Scientist: What is the target, and what kind of binder are we looking at?

Colleague: The target is the dimerisation/phosphoacceptor domain of a signal transduction histidine kinase, a part that in this protein family typically carries the histidine that gets phosphorylated. The binder is a nanobody, a single antibody domain that makes contact mainly through three loops, CDR1, CDR2 and CDR3.

Scientist: Here are the sequences I have, both numbered straight along the chain.
Target: MTSDNQTEQLNKLVHDARAPLNRISMNAELIKLVLENDMPKEKALDALDKIINNCQQCSESLQKITDSQ
Starting nanobody: QVQLVESGGGSVQAGGSLRLSCAASGKTENFLFLGWFRQAPGKEREGVAALIWEDGDEYYADSVKGRFTVSLDNAKNTVYLQMNSLKPEDTALYYCAALVLKRGGGGRFGVLYYWGQGTQVTVSA

Folding the sequences together gives this model.
């Protein structure tokens, strides 16, 4: 049985995990923009690096949910 | 919904300067990309300069580095492109574009693309 404090903590942790997911989505769209236009490939590589870093951040945020249980 | 309106285009001799403006109106939301593209006749559209909001990165195409500067006036929701040392090769239709994160219910989100109508820049030799 989950208390109100545990529910609020879980909601916060889920919200924190969504932030890196938003960044992944945005960087993926930036890559599409680079590929559909004549832009330096370096910008697509930079966006890919950001996606990888935010995947790590999302994994860490999900681990906090596991640790809170 | 966001509307982008460009201004400041025109004709100038090589070596001259122009400043383009792109005013964003409507709902002001989190912009993740706000920048300038150009397309010359018979060529693919290319990125010129941009601000990538989340990390504060600036992007410049190699062909314009040192000559063009992108900047933002937050109070006016307006992005500028200062173009110095213009060359005939800079002749193109210049577009402002934005990528905006839109959140929906139930954890859904998406990206919306907004494009201006373009402003012509013509640089004569």
């Amino acid at each position: 049985m989950t208390s109100d404090n545990q529910t609020e903590q879980l909601n916060k942790l889920v919200h924190d995990a969504r932030a890196p997911l938003n960044r992944i989505s945005m960087n993926a769209e930036l890559i599409k923009l680079v590929l559909e236009n004549d832009m330096p490939k370096e910008k697509a590589l930079d966006a890919l690096d950001k996606i990888i870093n935010n995947c790590q951040q999302c994994s860490e945020s999900l681990q906090k949910i596991t640790d809170s249980q | 919904q966001v509307q982008l309106v460009e201004s400041g285009g025109g004709s100038v001799q090589a070596g001259g300067s122009l400043r383009l403006s792109c005013a964003a109106s409507g709902k002001t939301e989190n912009f993740l990309f706000l920048g300038w593209f150009r397309q010359a006749p018979g060529k693919e559209r290319e990125g010129v300069a941009a601000l990538i909001w989340e990390d504060g990165d600036e992007y410049y195409a190699d062909s314009v580095k040192g000559r063009f500067t992108v900047s933002l006036d937050n109070a006016k929701n307006t992005v500028y492109l200062q173009m110095n040392s213009l060359k005939p090769e800079d002749t193109a239709l210049y577009y402002c574009a934005a990528l905006v994160l839109k959140r929906g219910g139930g954890g859904r989100f998406g990206v919306l693309y907004y494009w201006g109508q373009g402003t012509q820049v013509t640089v004569s030799a």
What does the site look like?

Colleague: It is mostly helical surface, between R18 and K50 of the target, plus a short loop from N37 to P40. Greasy residues such as L21, M26, L30 and L33 sit among charged ones: E29 and E36 are negative, K43 and K50 positive. A binder therefore meets both oily patches and charges. Keep in mind that everything here is computed, not measured: complexes were modelled, and each change was judged by how the modelled interface scored. The starting nanobody has no reliably predicted placement on the target.

Scientist: Start with CDR3. Does F to G at position 109 reduce binding to the target?

Colleague: Yes, it is predicted to reduce it, so F109 stays. The mutation removes a whole aromatic side chain, leaving only hydrogen. Neither version is placed reliably, so no contact can be blamed. A fair inference is that the ring's bulk matters.

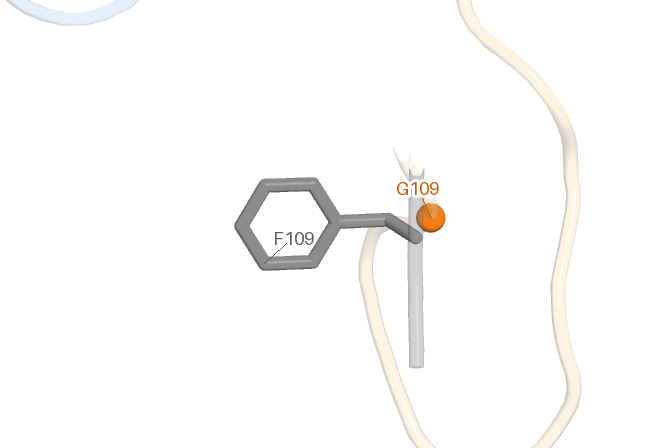
Close-up of F to G at position 109, with the old side chain gray, the new one orange and target residues in blue wherever they are drawn; here none is close enough to be drawn. Each close-up shows one of several predicted models, with close polar atoms joined by dashes; a bond that most other predictions lack is treated as absent in the text.

Scientist: Now CDR2. Tell me if Y to W at position 59 compromises binding.

Colleague: It doesn't; predicted binding is intact, though no better, so the best design so far keeps Y59. One large aromatic side chain replaces another, which may be why little changes. With no trustworthy pose before or after, the contacts can't confirm that.

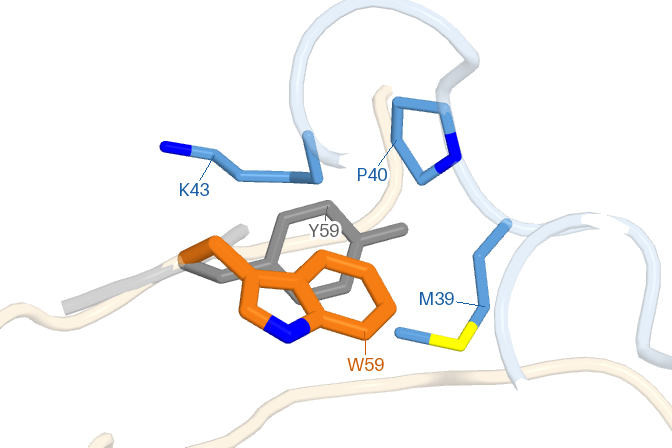
Close-up of Y to W at position 59, with target residues M39, P40 and K43.

Scientist: In CDR1, does F to H at position 33 strengthen or weaken the complex with the target?

Colleague: It weakens it, according to the predictions, and F33 is kept. Histidine still has a ring, but a smaller and more polar one. That loss of greasy character may be the problem, although the binding mode is too uncertain on both sides to show it.

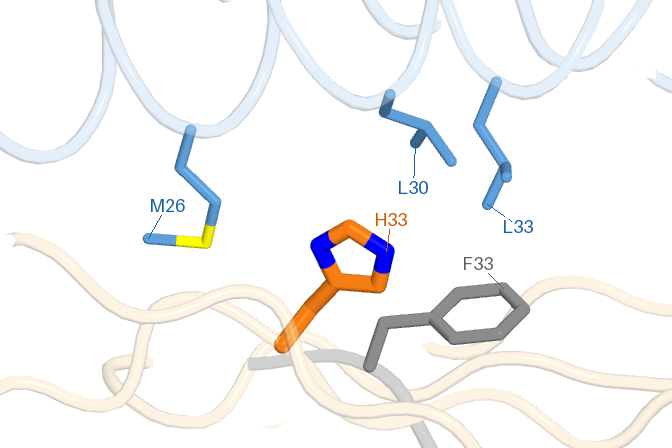
Close-up of F to H at position 33, with target residues M26, L30 and L33.

Scientist: Back in CDR3, should L to F at position 101 be considered a gain-of-binding variant?

Colleague: No, binding is predicted to be neutral, and L101 remains. The mutant swaps a branched greasy side chain for a flat aromatic one, so the character stays oily. The models place neither version firmly enough to say what either one touches.

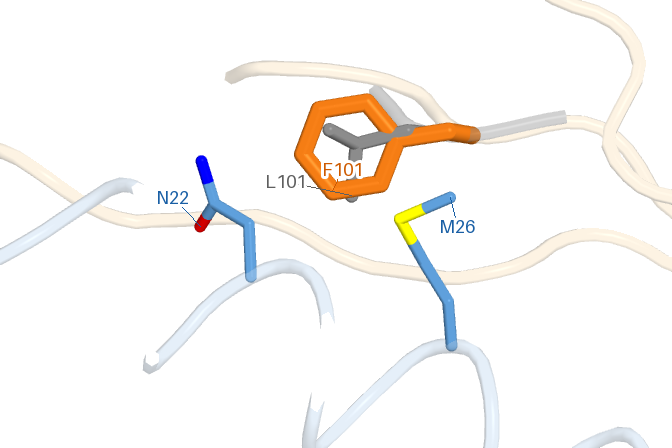
Close-up of L to F at position 101, with target residues N22 and M26.

Scientist: Tell me whether the L to N variant at CDR1 position 32 gains or loses affinity for the target.

Colleague: Neither; predicted affinity is about unchanged, so L32 is retained. That is a real change in chemistry, from greasy to polar. Without a dependable pose for either version, the contacts don't explain why it costs nothing here.

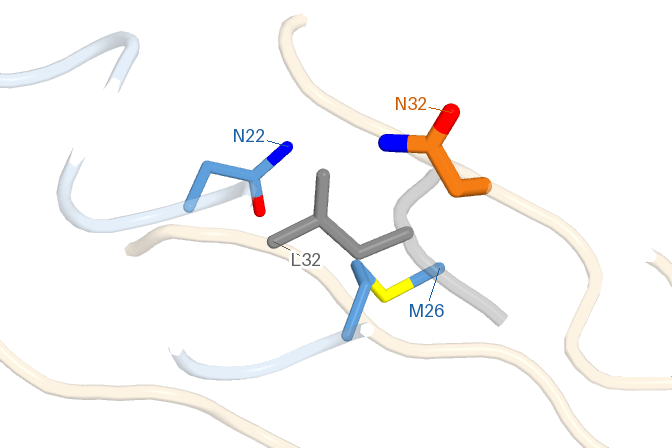
Close-up of L to N at position 32, the old binder laid onto the new pose, with target residues N22 and M26.

Scientist: Return to position 101. In the computational model, does L to Y tighten or loosen the complex with the target?

Colleague: Neither; the modelled complex scores about the same, and L101 stays. Tyrosine adds an aromatic ring and a hydroxyl group. Since F was neutral here too, this position seems tolerant, but the placement is again too unsure to show why.

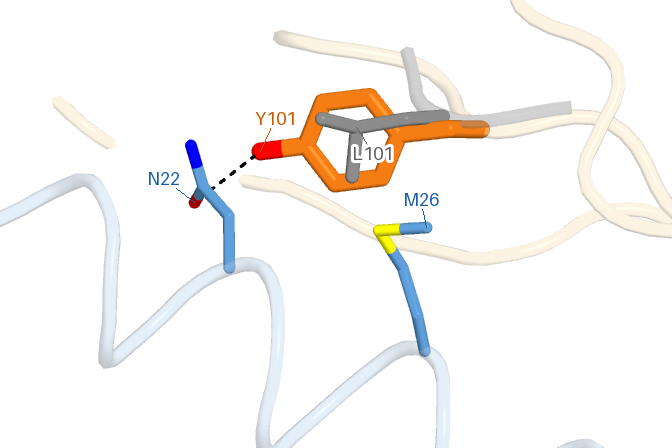
Close-up of L to Y at position 101, with target residues N22 and M26.

Scientist: In CDR2, does E to D at position 54 reduce binding to the target?

Colleague: No, it is predicted to increase it, and D54 is carried forward. The acid is kept but shortened by one carbon. E54 had no reliable placement, whereas D54 is modelled with a hydrogen bond to the target's N27. An acid suits that polar partner, and the shorter length may fit better, though without a clear earlier pose that remains a guess.

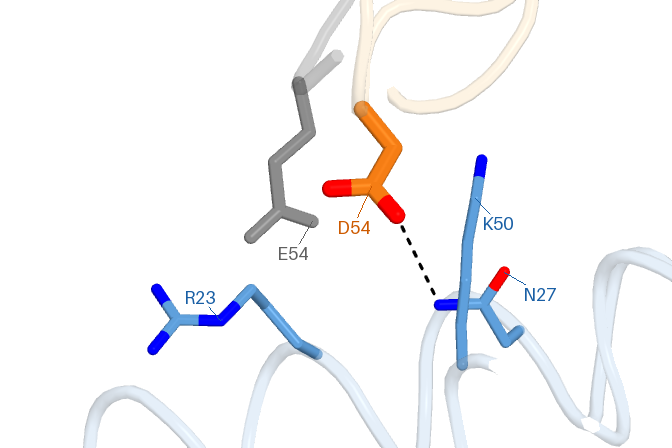
Close-up of E to D at position 54, with target residues R23, N27 and K50.

Scientist: With D54 in place, tell me if F to D at position 33 compromises binding.

Colleague: Yes, predicted binding is badly compromised, so F33 is kept. In the best design so far, F33 rests against the target's L30 and L33. The mutant has no dependable pose at all. The likely reason is that a small, negatively charged side chain is a poor match for two leucines, which also agrees with the loss seen for the more polar H.

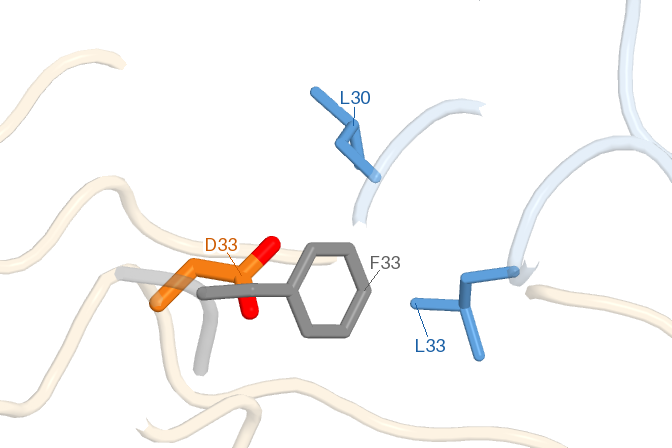
Close-up of F to D at position 33, the mutant laid onto the earlier design's pose, with target residues L30 and L33.

Scientist: Next, two CDR3 mutations together: G to N at position 106 and F to S at position 109. Do they strengthen or weaken the complex with the target?

Colleague: They weaken it in the predictions, and neither is kept. Before the change, G106 makes no lasting contact, while F109 sits against the target's L21 and S25. Afterwards the pose is no longer reliable. Losing the ring at 109 is a plausible cause, in line with the G mutant, but the pair was not separated, so N106 may share the blame.

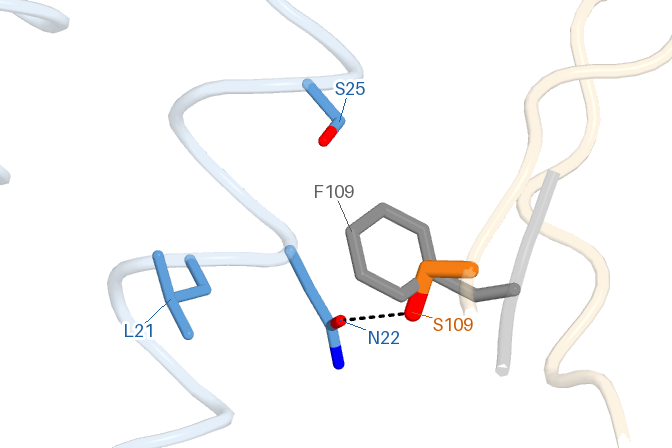
Close-up of F to S at position 109, with target residues L21, N22 and S25.

Scientist: What about a bigger ring there? Should F to W at position 109 be considered a gain-of-binding variant?

Colleague: No, it is predicted to lose binding, so F109 stays again. The contacts of F109 with L21 and S25 give way to a pose that can't be trusted. Tryptophan is greasy and aromatic too, so size is the likelier issue: G and S may be too small for this spot, and W too large.

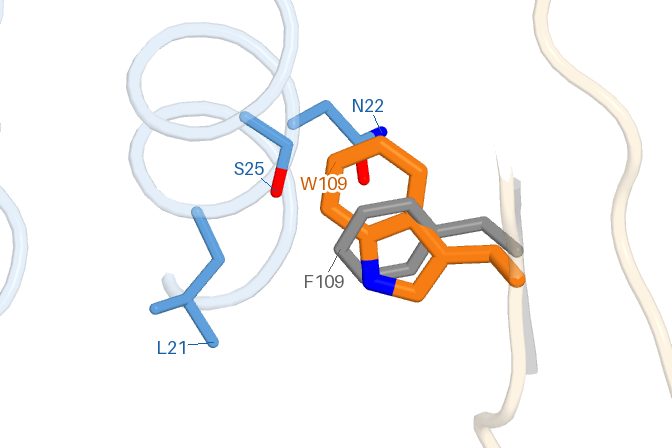
Close-up of F to W at position 109, with target residues L21, N22 and S25.

Scientist: Back to CDR1. Tell me whether the L to F variant at position 32 gains or loses affinity for the target.

Colleague: It gains affinity, by a large predicted margin, and F32 joins D54 in the best design so far. L32 touches only the target's M26; F32 covers M26, N27 and L30. The larger aromatic side chain probably buries more of this mostly greasy patch. Elsewhere, the binder's D57 also gains a salt bridge with the target's K50, an attraction between opposite charges.

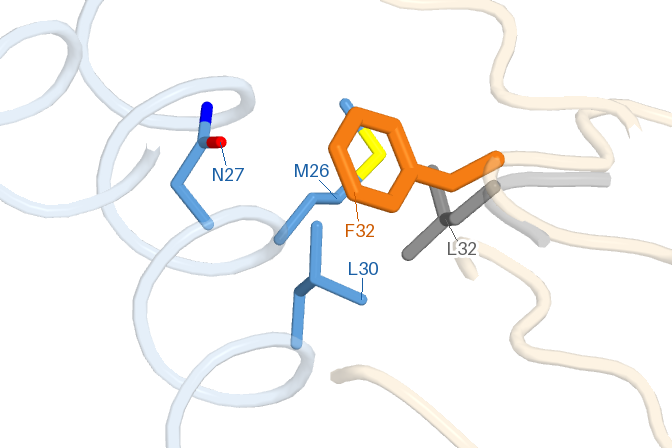
Close-up of L to F at position 32, with target residues M26, N27 and L30.

Scientist: Take another pair, F to M at position 31 in CDR1 and R to E at position 103 in CDR3. In the computational model, do they tighten or loosen the complex with the target?

Colleague: They loosen it greatly, so F31 and R103 are retained. Position 31 makes no lasting contact in either version. R103 only grazes the target's N22, and E103 actually gains a hydrogen bond to it. Meanwhile F32 loses its contact with N27, and the binder's F37 loses M39. Those losses may contribute, but they don't clearly account for so large a drop, and nothing shows which mutation is responsible.

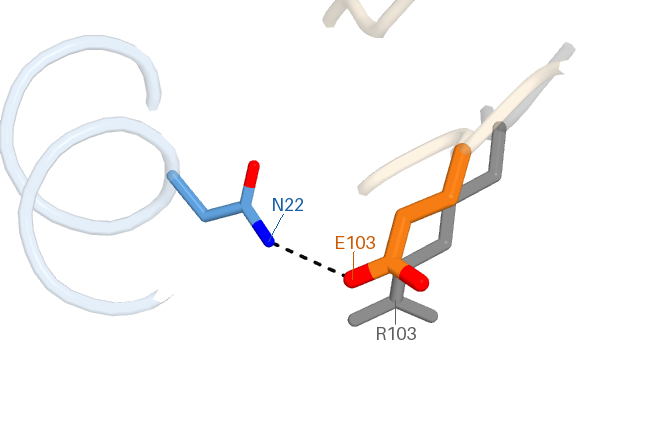
Close-up of R to E at position 103, with target residue N22.

Scientist: Two more in CDR3: G to F at position 104 and Y to R at position 113. Do they reduce binding to the target?

Colleague: No, together they are predicted to increase it, and both are carried forward. Position 104 has no steady contact before or after. Y113 hydrogen-bonds to E29 and rests on E29 and L33. R113 still lies against L33 but forms salt bridges with both E29 and E36. A positive side chain suits that acidic pair, so R113 is the likelier contributor, though the two mutations were not tested apart.

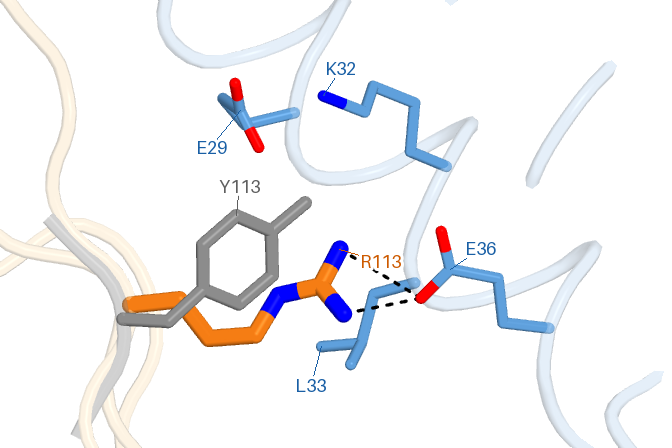
Close-up of Y to R at position 113, with target residues E29, K32, L33 and E36.

Scientist: Tell me if F to I at position 32 compromises binding in this new background.

Colleague: Yes, predicted binding is severely compromised, and F32 stays. I32 keeps M26 but loses N27 and L30. Nearby, the binder's I52 lets go of L30, D54 loses its hydrogen bond to N27, and L99 no longer meets L33. Isoleucine is greasy but smaller and not aromatic, so it probably can't cover the same patch. L32 had the same narrow reach.

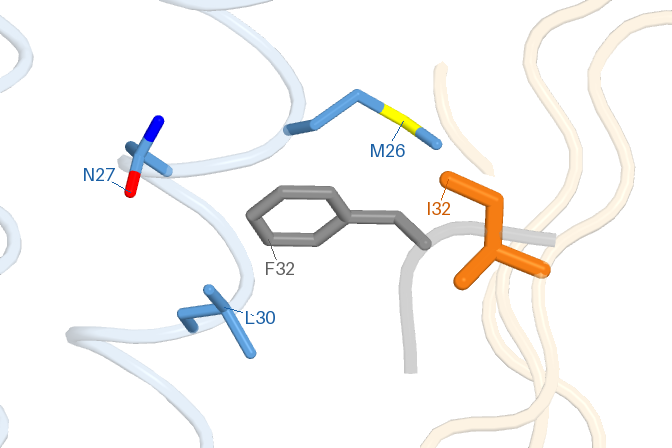
Close-up of F to I at position 32, with target residues M26, N27 and L30.

Scientist: Now D to E at position 55 in CDR2, together with R to F at position 113. Do they strengthen or weaken the complex with the target?

Colleague: They weaken it, by the predictions, so D55 and R113 remain. Position 55 only grazes K50 either way. F113 still covers L33, but being uncharged it can't form the salt bridges with E29 and E36. The binder's D54 also loses its salt bridge with K50, and L99 its contact with L33. The missing charge at 113 is a reasonable suspect, but the pair leaves the cause unsettled.

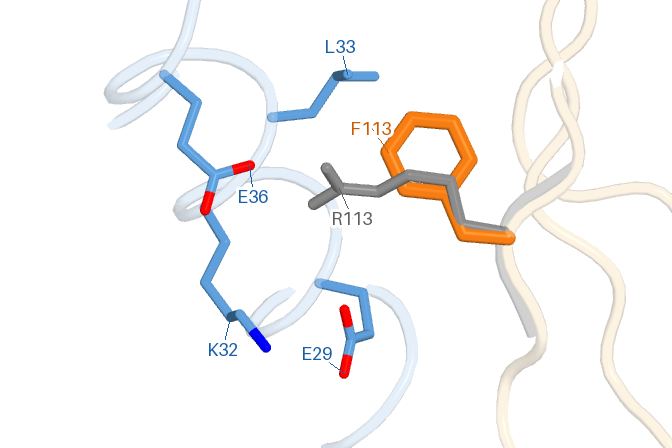
Close-up of R to F at position 113, with target residues E29, K32, L33 and E36.

Scientist: Should I to N at CDR2 position 52 be considered a gain-of-binding variant?

Colleague: No, binding is predicted to be neutral, and I52 is kept. I52 sits against the target's L30; N52 merely skims L30 and K50. D54 loses its hydrogen bond to N27, while D55 now lies against K50 and D57 forms a salt bridge with K43. Perhaps the new charged contacts offset the lost ones.

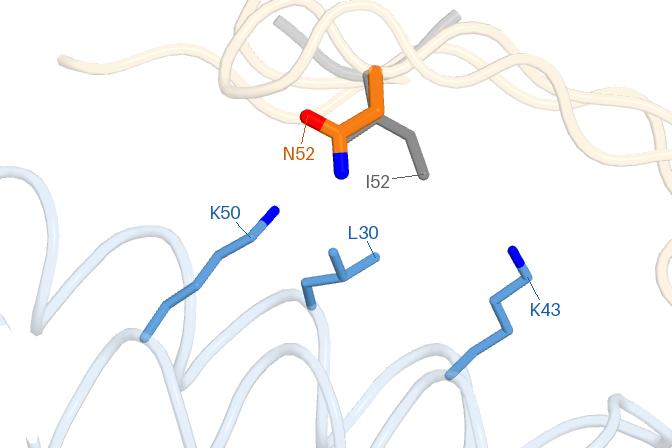
Close-up of I to N at position 52, with target residues L30, K43 and K50.

Scientist: So which design comes out on top?

Colleague: The one carrying F32, D54, F104 and R113. It is predicted to be far better than the starting nanobody, and its modelled interface is now confident. Whether it really binds is unknown.
Best design: QVQLVESGGGSVQAGGSLRLSCAASGKTENFFFLGWFRQAPGKEREGVAALIWDDGDEYYADSVKGRFTVSLDNAKNTVYLQMNSLKPEDTALYYCAALVLKRFGGGRFGVLRYWGQGTQVTVSA

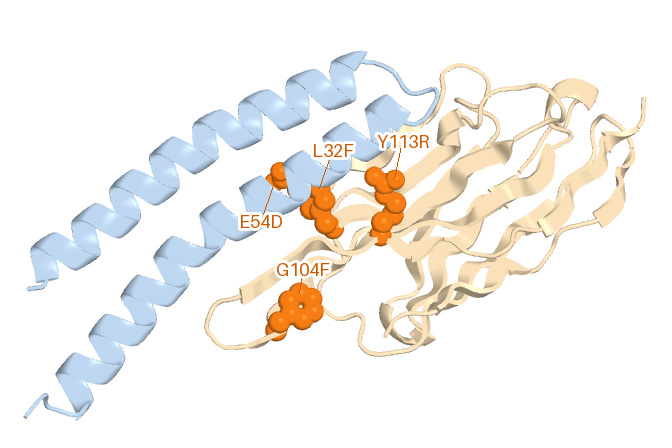
The whole final complex, target pale blue and binder pale orange, with the side chains that differ from the start as orange spheres.

Scientist: What does this target want from a binder, then?

Colleague: The predictions favor greasy aromatic side chains over the oily helical patch. At position 32, F reaches M26, N27 and L30, and the smaller L and I do much worse. At 33, F faces L30 and L33, so avoid polar or charged replacements such as H and D. At 109, F beside L21 and N22 is favored; G and W each lose, and S lost too, though alongside another mutation.

Charges should face their opposites. D at 54 is favored over E, and in the final model it pairs with K50 and hydrogen-bonds to N27; D57 also pairs with K50. R at 113 matches E29 and E36, with the caveat that it arrived together with F104, and its replacement by F was tested only alongside E55.

Some positions look forgiving: L, F and Y score alike at 101, Y and W at 59, and I and N at 52. The first two were tested only before there was a reliable pose, so hold them loosely. Avoid combining M31 with E103, whose separate effects are unknown. And the binder's E44 and E46 sit close to the target's D38, where like charges should repel, so more negative charge there looks unwise, although no mutation tested it.